# Fitting a nanobody to the strands of ribosomal protein bL21

The surface this nanobody covered on bL21, a protein of the bacterial large ribosomal subunit, was a patch of beta strands and adjoining loops, with hydrophobic side chains lying among polar and charged ones. All structures and binding outcomes here were computed, not measured, and may be mistaken.

Target sequence: MAYAVIQTGGKQYRVAEGDVIEVEKLDFDAGAEAKFEEVLLVSNGSNLSIGTPLVQGAAVVAEVVEQIKDDKVIAFKYKRRKGYHRTVGHRRQLTKLKIKTITA

Starting nanobody: QLQLVETGGGLVKPGGSLRLSCVVSGFPSDDYAAAWVRQAPGKELEWVSSIIASTGNTYYEDSVKGRFTISTDNAKNTLYLQMSSLKPEDTAVYYCARFDFLPGNLGTQHWGQGTQVTVSS

Predicted structure:
Amino acid sequence: MAYAVIQTGGKQYRVAEGDVIEVEKLDFDAGAEAKFEEVLLVSNGSNLSIGTPLVQGAAVVAEVVEQIKDDKVIAFKYKRRKGYHRTVGHRRQLTKLKIKTITA
Amino acid sequence: QLQLVETGGGLVKPGGSLRLSCVVSGFPSDDYAAAWVRQAPGKELEWVSSIIASTGNTYYEDSVKGRFTISTDNAKNTLYLQMSSLKPEDTAVYYCARFDFLPGNLGTQHWGQGTQVTVSS
Repeated sequence: MAYAVIQTGGKQYRVAEGDVIEVEKLDFDAGAEAKFEEVLLVSNGSNLSIGTPLVQGAAVVAEVVEQIKDDKVIAFKYKRRKGYHRTVGHRRQLTKLKIKTITA
Repeated sequence: QLQLVETGGGLVKPGGSLRLSCVVSGFPSDDYAAAWVRQAPGKELEWVSSIIASTGNTYYEDSVKGRFTISTDNAKNTLYLQMSSLKPEDTAVYYCARFDFLPGNLGTQHWGQGTQVTVSS
């Protein structure tokens, strides 16, 4: 099974064609295509290309499925004294992608 | 974060052997791809060999086939490169690199600092 590792939003993702993944928010409308040229690795079973740092000529094209908000993440800071909890809320914004093609 | 440390480099005569080790610390995944990459003086980085942990498949650059063997010991979180029949052309800094694959399609790439191999009379 062929796959690639792409870098986007400060994170790296292993992807294969047909995968549906959630990545850090990208500014695209649903139905748009996103092209990722920061490809760190491509494998097709018979060959392995490793970037130094990027695999030259490689790209991954994905369709933007939707923009989503993740559930709120509440980080607790325990005070060493009993009875106090501090709640810090923040929201992750994600883009759902369907991986269309991997070009090496 | 993973840390990768290469050891085992040194000076060796043509025809000699060395074993490079790359010790991985932190919380490595059992699902990974690993590689050795080298850089000779004044040259670009050159891929040498790779292994895919899930299949055990190994890959070699043509000039090292039959002379170098990549292997892993997952109990020790160590990647090896056994080098034999060494030639002056093998002189380089050797780096290990590792791609760890995590749930959620996440991955991480890590590089070591390199170890010098010098093949000279």

Numbering runs sequentially along each chain, without an antibody scheme. Of the binder's three recognition loops, CDR3 initially ran along target Gln12 to Arg14, CDR2 lay near target Leu48, and CDR1 reached target Arg14 and Ile50. Each variant changed the running best binder, beginning with this one.

## 1. Positions 52 and 101

For the variant with Ile52 to Arg and Phe101 to Ala, predicted affinity fell relative to the starting design. Binder Ile52 had only grazed target Tyr3 and Leu48, while Phe101 had rested against target Val5 and Arg14. The variant could not be placed reliably. Losing the ring may have cost packing, but arginine could also have been responsible.

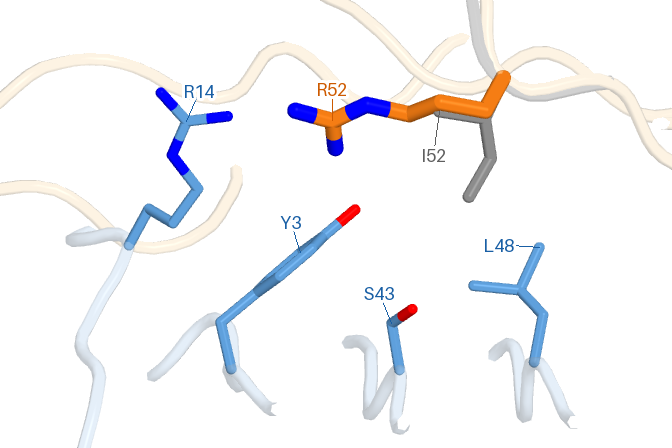
Ile52 to Arg, overlaid on the earlier pose near target Tyr3, Ser43 and Leu48, with the old side chain gray, the new one orange and target residues blue. Throughout, dashed lines are the polar contacts of just the one model drawn; some don't hold up in repeat predictions, and the text doesn't count them.

## 2. Positions 50, 105 and 107

Let's talk about Ser50 to Ala, Asn105 to Gly and Gly107 to Arg. Together they hurt predicted binding. Binder Ser50 had touched target Leu48, while Asn105 and Gly107 had made backbone-to-backbone hydrogen bonds with target Arg14 and Gln12. No dependable pose emerged, so disruption of that strand-like pairing was only a possible cause.

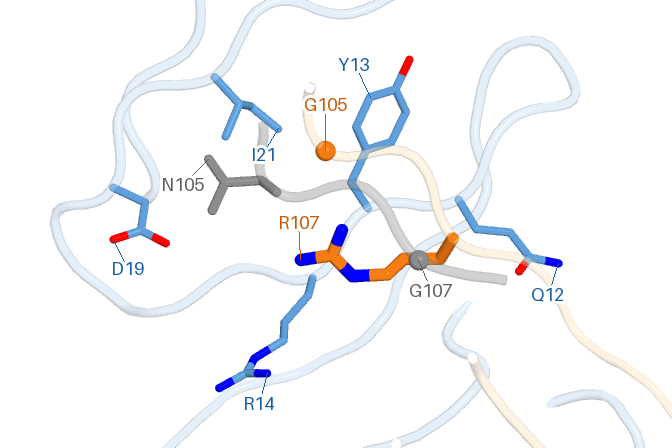
Asn105 to Gly and Gly107 to Arg beside target Gln12, Arg14 and Asp19.

## 3. Positions 57, 101 and 105

If I had to sum up the prediction for Asn57 to Leu, Phe101 to Gly and Asn105 to Tyr in a word, it'd be worse. Binder Asn57 had been peripheral, but Phe101 and Asn105 had both engaged target Arg14. That made the CDR3 changes likelier suspects, although the new arrangement was uncertain.

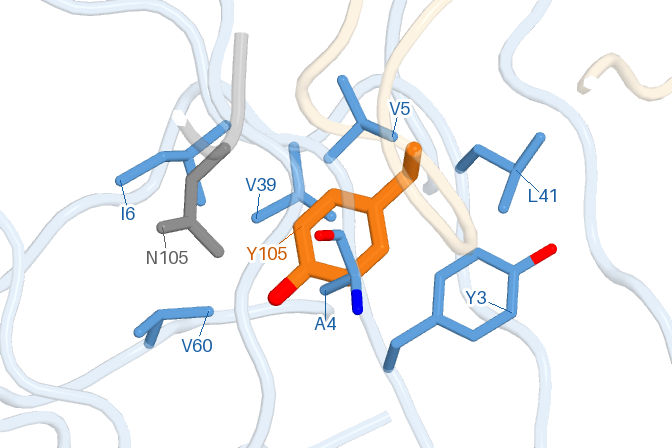
Asn105 to Tyr, overlaid on the earlier pose, with target Tyr3, Val5 and Leu41.

## 4. Positions 99, 106 and 109

With Phe99 to Met, Leu106 to Arg and Gln109 to Tyr, binding was expected to be compromised. Binder Phe99 had covered target Leu40, Leu41 and Ile50, Leu106 had leaned on target Tyr13, and Gln109 had bonded to target Gln12. Poorer hydrophobic packing was plausible, but there was no trustworthy pose to check.

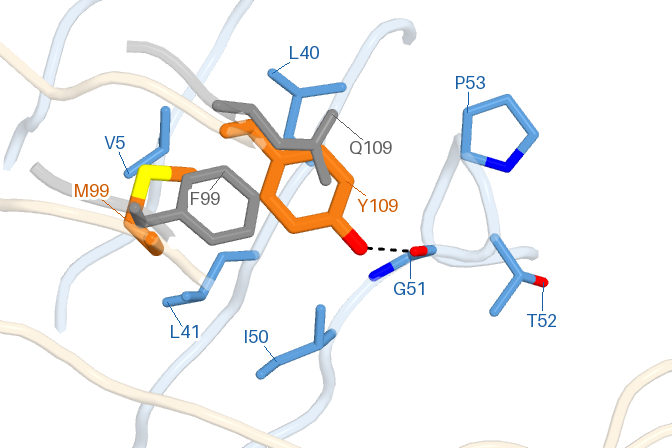
Gln109 to Tyr and Phe99 to Met near target Leu40, Leu41 and Ile50.

## 5. Position 101

Changed by Phe101 to Tyr alone, the nanobody was predicted to bind less strongly. The only addition was a hydroxyl on the ring that had met target Val5 and Arg14, yet the binder no longer settled into a clear position. The site may have lacked room or a hydrogen-bond partner for that polar tip.

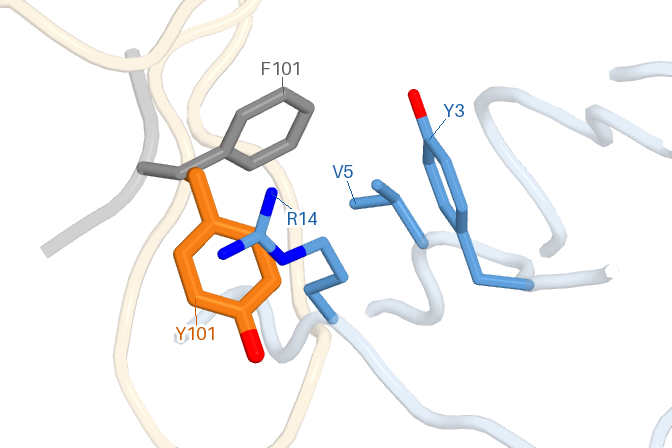
Phe101 to Tyr, overlaid on the earlier pose, with target Tyr3, Val5 and Arg14.

## 6. Positions 52, 108 and 109

Ile52 to Glu, Thr108 to Ser and Gln109 to Tyr were together predicted to be highly beneficial, and this variant became the running best. Where isoleucine had hardly made contact, binder Glu52 hydrogen-bonded to target Tyr3 and Ser43 and lay against target Leu48. A carboxylate is a natural partner for such hydroxyl-bearing residues.

Binder position 108 still only brushed target Gln12, and position 109 kept its backbone bond to it. Hydrogen bonds from binder Tyr59 to target Gly45 and from binder Asn105 to target Asp19 disappeared. The contacts pointed toward Glu52, but this variant did not isolate it.

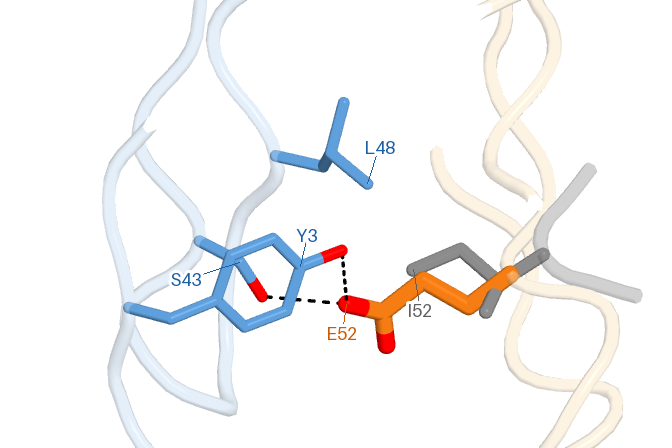
Ile52 to Glu among target Tyr3, Ser43 and Leu48.

## 7. Positions 99 and 107

For the variant with Phe99 to Tyr and Gly107 to Arg, computed affinity fell sharply below the new running best. Binder Phe99 had nestled among target Val5, Leu40, Leu41 and Ile50, and Gly107 had paired with target Gln12. Either a buried hydroxyl or a bulky arginine could have interfered, but the pose was unresolved.

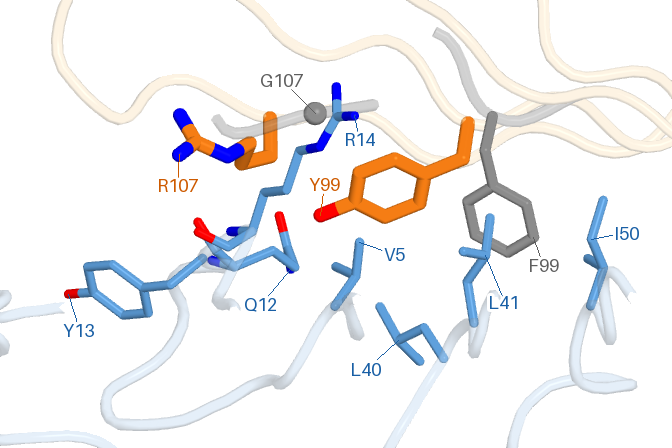
Phe99 to Tyr and Gly107 to Arg with target Val5, Gln12, Leu40 and Ile50.

## 8. Positions 50, 99 and 109

Consider Ser50 to Arg, Phe99 to Tyr and Tyr109 to Pro. They badly hurt modelled binding and left no convincing complex. Arginine may have crowded target Leu48, tyrosine again brought polarity to a hydrophobic contact, and proline may have disturbed the backbone that had bonded to target Gln12.

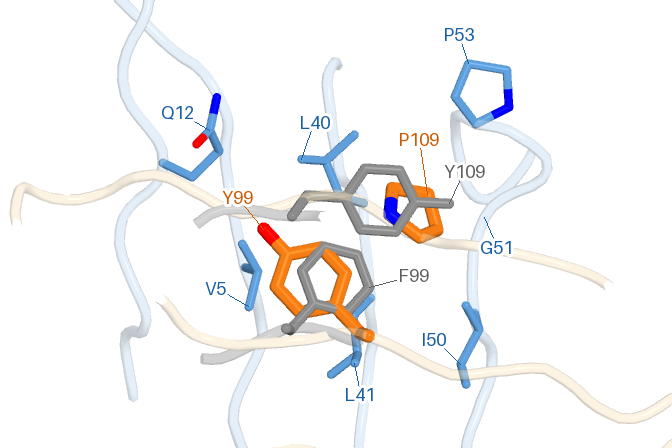
Phe99 to Tyr and Tyr109 to Pro near target Gln12, Leu40 and Ile50.

## 9. Positions 33, 52 and 101

Summed up briefly, the prediction for Ala33 to Lys, Glu52 to Met and Phe101 to Leu was much worse. Binder Ala33 had skimmed target Tyr3, Leu41 and Leu48, perhaps leaving little space for lysine. Methionine lacked glutamate's carboxylate, and leucine lacked the ring that had met target Tyr3, Val5 and Arg14. Without a reliable structure, each remained a candidate cause.

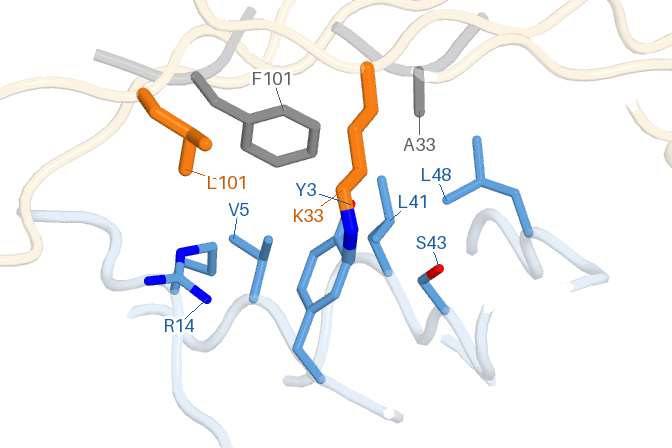
Ala33 to Lys and Phe101 to Leu with target Tyr3, Val5, Arg14 and Leu48.

## 10. Positions 31, 105 and 109

Once Asp31 to Gln, Asn105 to Gln and Tyr109 to Thr were made, predicted binding was severely compromised. Binder Asp31 had formed a salt bridge with target Arg14, which neutral glutamine could not retain. Lengthening Asn105 may also have spoiled its bond to that arginine's backbone, though the new geometry was unclear.

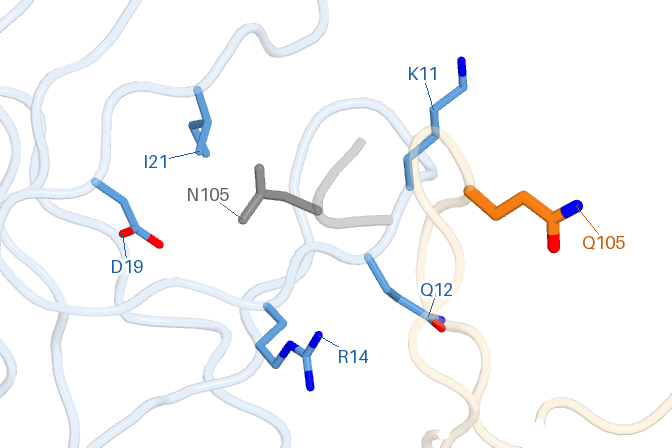
Asn105 to Gln, overlaid on the earlier pose, near target Arg14, Asp19 and Ile21.

## 11. Positions 31, 105 and 109 again

Carrying Asp31 to Arg, Asn105 to Glu and Tyr109 to Leu, the nanobody was expected to bind far less strongly. In the old pose, binder Arg31 would have faced target Arg14, and Glu105 would have lain near target Asp19. Like charges repelling was a reasonable guess, with no credible new pose to confirm it.

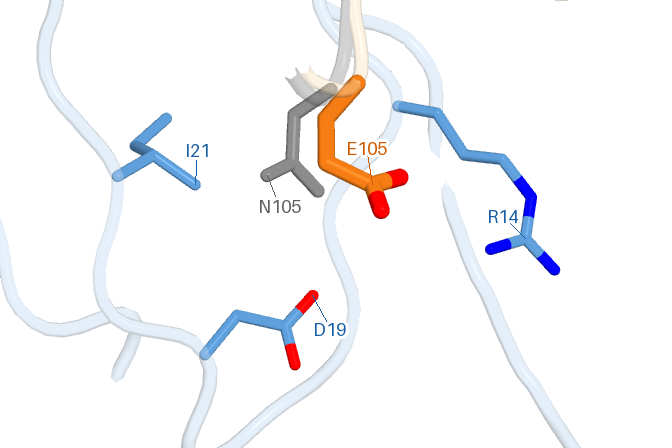
Asn105 to Glu beside target Arg14, Asp19 and Ile21.

## 12. Position 107

Gly107 to Ala was, by prediction, strongly beneficial, and it was carried into the running best. Alanine preserved the backbone pairing with target Gln12 and added packing against that residue. Binder Tyr109 also traded its bond with target Gln12 for one to the backbone of target Gly51.

As the only change, this methyl group earned the credit. It probably filled a small gap, and may also have steadied the loop, since alanine allows fewer backbone shapes than glycine.

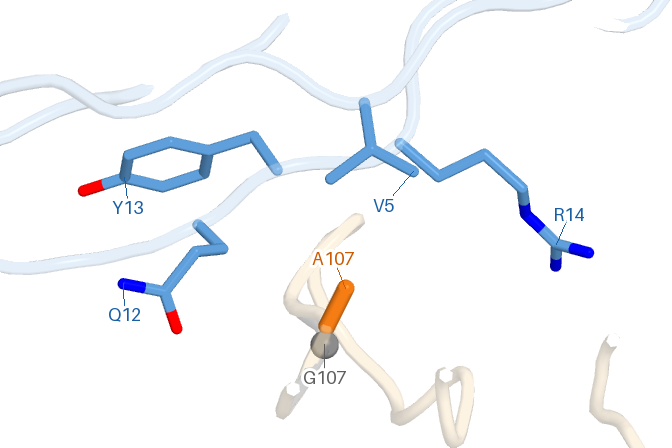
Gly107 to Ala with target Val5, Gln12, Tyr13 and Arg14.

## 13. Positions 34, 101 and 105

For the variant with Ala34 to Val, Phe101 to Gly and Asn105 to Phe, predicted affinity dropped steeply. Binder Ala34 had scarcely reached target Ile50, whereas the other changes removed an aromatic contact and a hydrogen-bonding side chain, both at target Arg14. Those losses might explain why the binder could not be positioned with confidence.

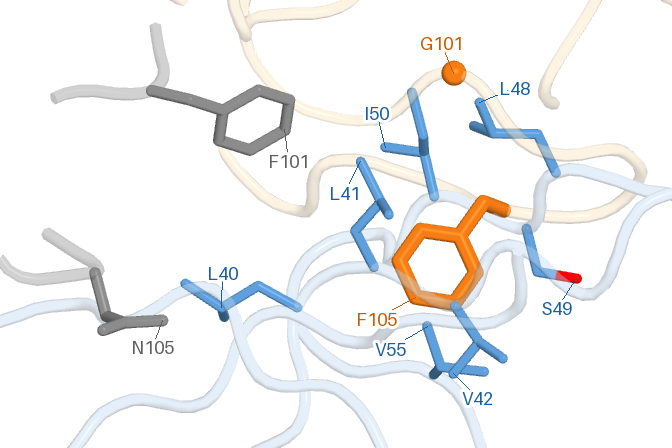
Asn105 to Phe and Phe101 to Gly, overlaid on the earlier pose, with target Leu40, Leu41, Leu48 and Ile50.

## 14. Position 53

Let's turn to Ala53 to Ser. It left predicted binding about the same, so the running best stood. Neither side chain at this CDR2 position kept up a contact with the target, so the added hydroxyl presumably had little to gain or disturb.

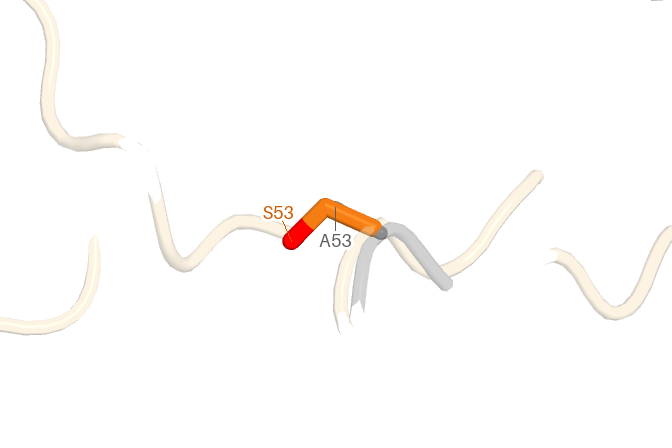
Ala53 to Ser, with no target residue near enough to draw.

## 15. Positions 102 and 109

In a word, the prediction for Leu102 to Tyr with Tyr109 to Gln was better, and both changes joined the running best. Back at glutamine, binder position 109 gave up target Gly51 and regained its backbone bond to target Gln12. Binder Trp47 gained contact with target Ile50, while Leu106 lost contact with target Lys11. Position 102 had no lasting target contact before or after, and the contacts did not settle which change helped.

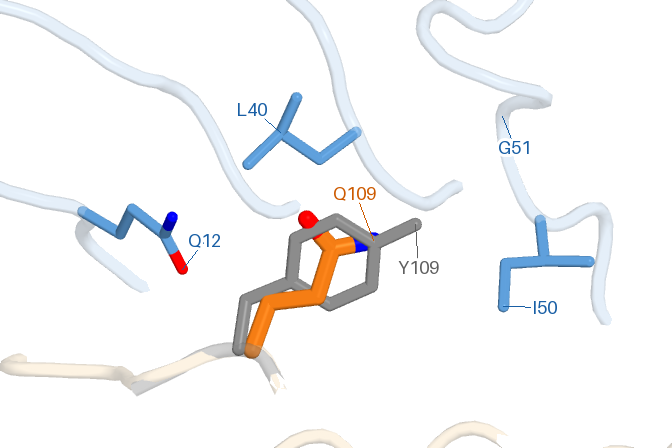
Tyr109 to Gln near target Gln12, Leu40, Ile50 and Gly51.

## 16. Positions 107 and 108

With Ala107 to Pro and Ser108 to Thr, binding was expected to be heavily compromised. Binder Pro107 touched target Gln12 and Tyr13 but lost alanine's backbone bond and its contact with target Val5. Binder Asn105 also let go of target Arg14 and Ile21, and new packing elsewhere did not compensate.

Proline has no backbone NH to donate, so it plausibly unzipped the pairing. Position 108 remained marginal, though a contribution could not be excluded.

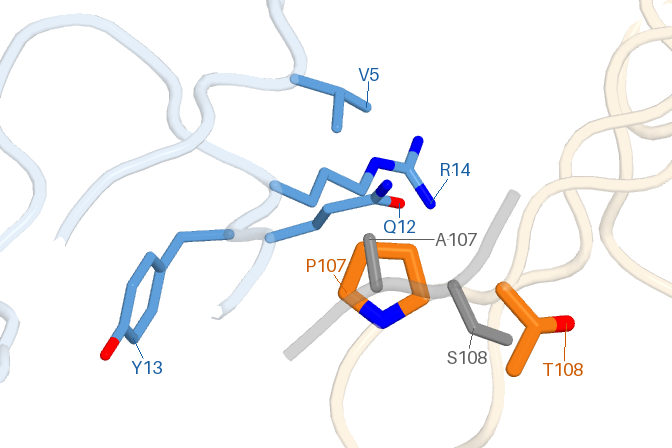
Ala107 to Pro and Ser108 to Thr with target Val5, Gln12, Tyr13 and Arg14.

## 17. Position 52

Changed by Glu52 to Leu, the nanobody was modelled as binding less strongly. Leucine rested on target Leu48 but gave up glutamate's hydrogen bond and packing with target Tyr3. Binder Ser50 lost its bond to target Leu48 and Phe101 lost contact with target Tyr3, although Tyr59 regained its bond to target Gly45. This single change suggested that a polar partner for target Tyr3 was worth more than hydrophobic bulk.

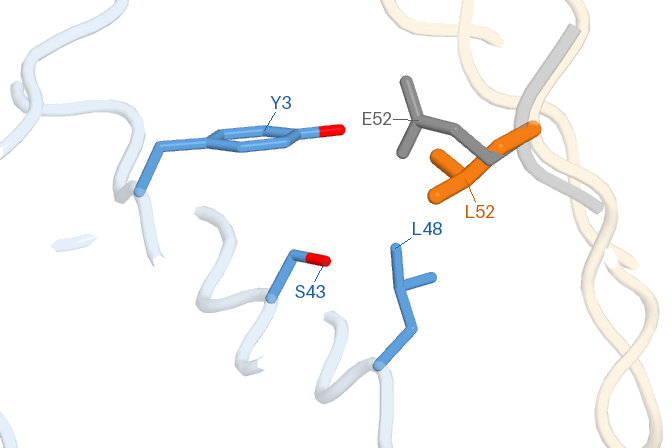
Glu52 to Leu among target Tyr3, Ser43 and Leu48.

## 18. Positions 28 and 109

Pro28 to Thr with Gln109 to Asp was computed to be roughly neutral for binding, and neither was kept. Binder position 28 had no steady contact either way. Asp109 replaced the backbone bond to target Gln12 with another hydrogen bond and packing there. Binder Ala33 picked up target Leu48 as Trp47 released target Ile50, apparently an even trade overall.

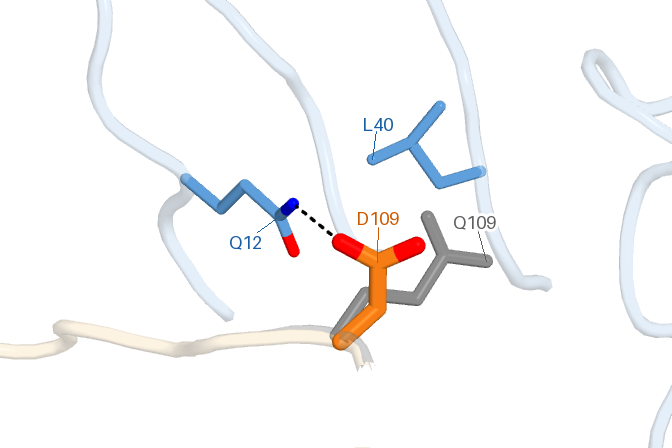
Gln109 to Asp beside target Gln12 and Leu40.

## 19. Positions 51 and 99

For the variant with Ile51 to Thr and Phe99 to Pro, predicted affinity fell far below the running best. Binder Ile51 had only brushed target Leu48, whereas Phe99 had covered target Val5, Leu40, Leu41 and Ile50. Replacing that broad side chain with backbone-constraining proline seemed the likelier cause, though no firm pose emerged.

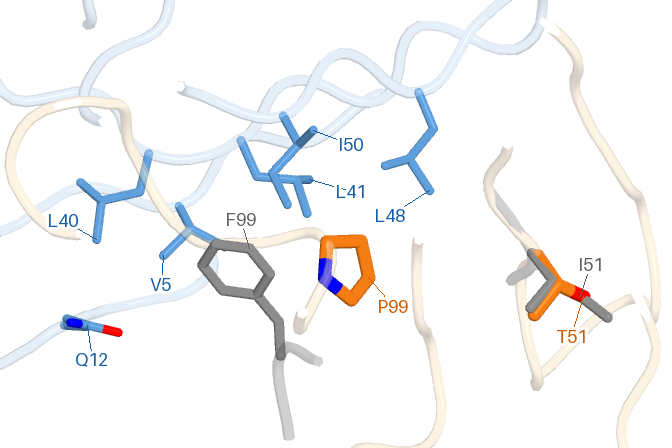
Phe99 to Pro and Ile51 to Thr, overlaid on the earlier pose, with target Val5, Leu40, Leu41, Leu48 and Ile50.

## The resulting design

Variant 15 was the overall best, with a confidently modelled interface and far better predicted binding than the start. Its net changes were Ile52 to Glu, Leu102 to Tyr, Gly107 to Ala and Thr108 to Ser.

Final nanobody: QLQLVETGGGLVKPGGSLRLSCVVSGFPSDDYAAAWVRQAPGKELEWVSSIEASTGNTYYEDSVKGRFTISTDNAKNTLYLQMSSLKPEDTAVYYCARFDFYPGNLASQHWGQGTQVTVSS

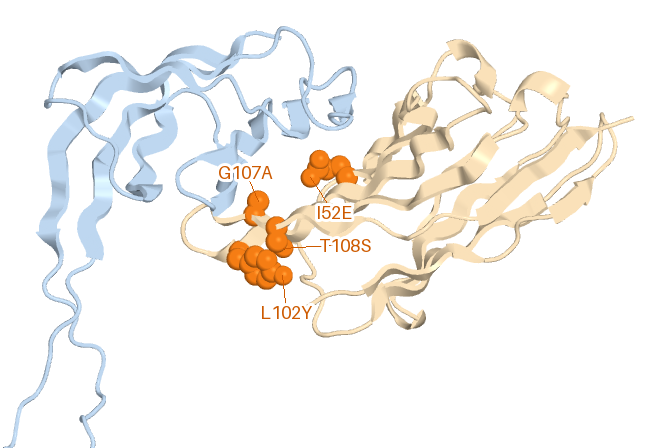
The whole final complex, with the target pale blue, the binder pale orange and side chains that differ from the start as orange spheres.

## What bL21 wanted from a binder

The predictions favored a CDR3 whose backbone paired with target Gln12 and Arg14. Alanine suited binder position 107, adding packing while preserving that pairing. Asparagine was the safest choice at binder position 105, though it was never replaced alone.

They also favored phenylalanine at binder positions 99 and 101, the first over target Val5, Leu40, Leu41 and Ile50, the second against target Tyr3, Val5 and Arg14. Around these, binder Glu52 supplied a hydrogen-bond partner for target Tyr3, and binder Asp31 an opposite charge for target Arg14. Binder position 109 was more permissive, with glutamine, tyrosine and aspartate all appearing in well-ranked variants.

The clearest things to avoid were tyrosine at binder position 101 and leucine at 52, each unfavorable alone. With less certainty, because other changes came along, the predictions also disfavored proline or arginine at 107, replacing Phe99, and giving up the negative charge at 31.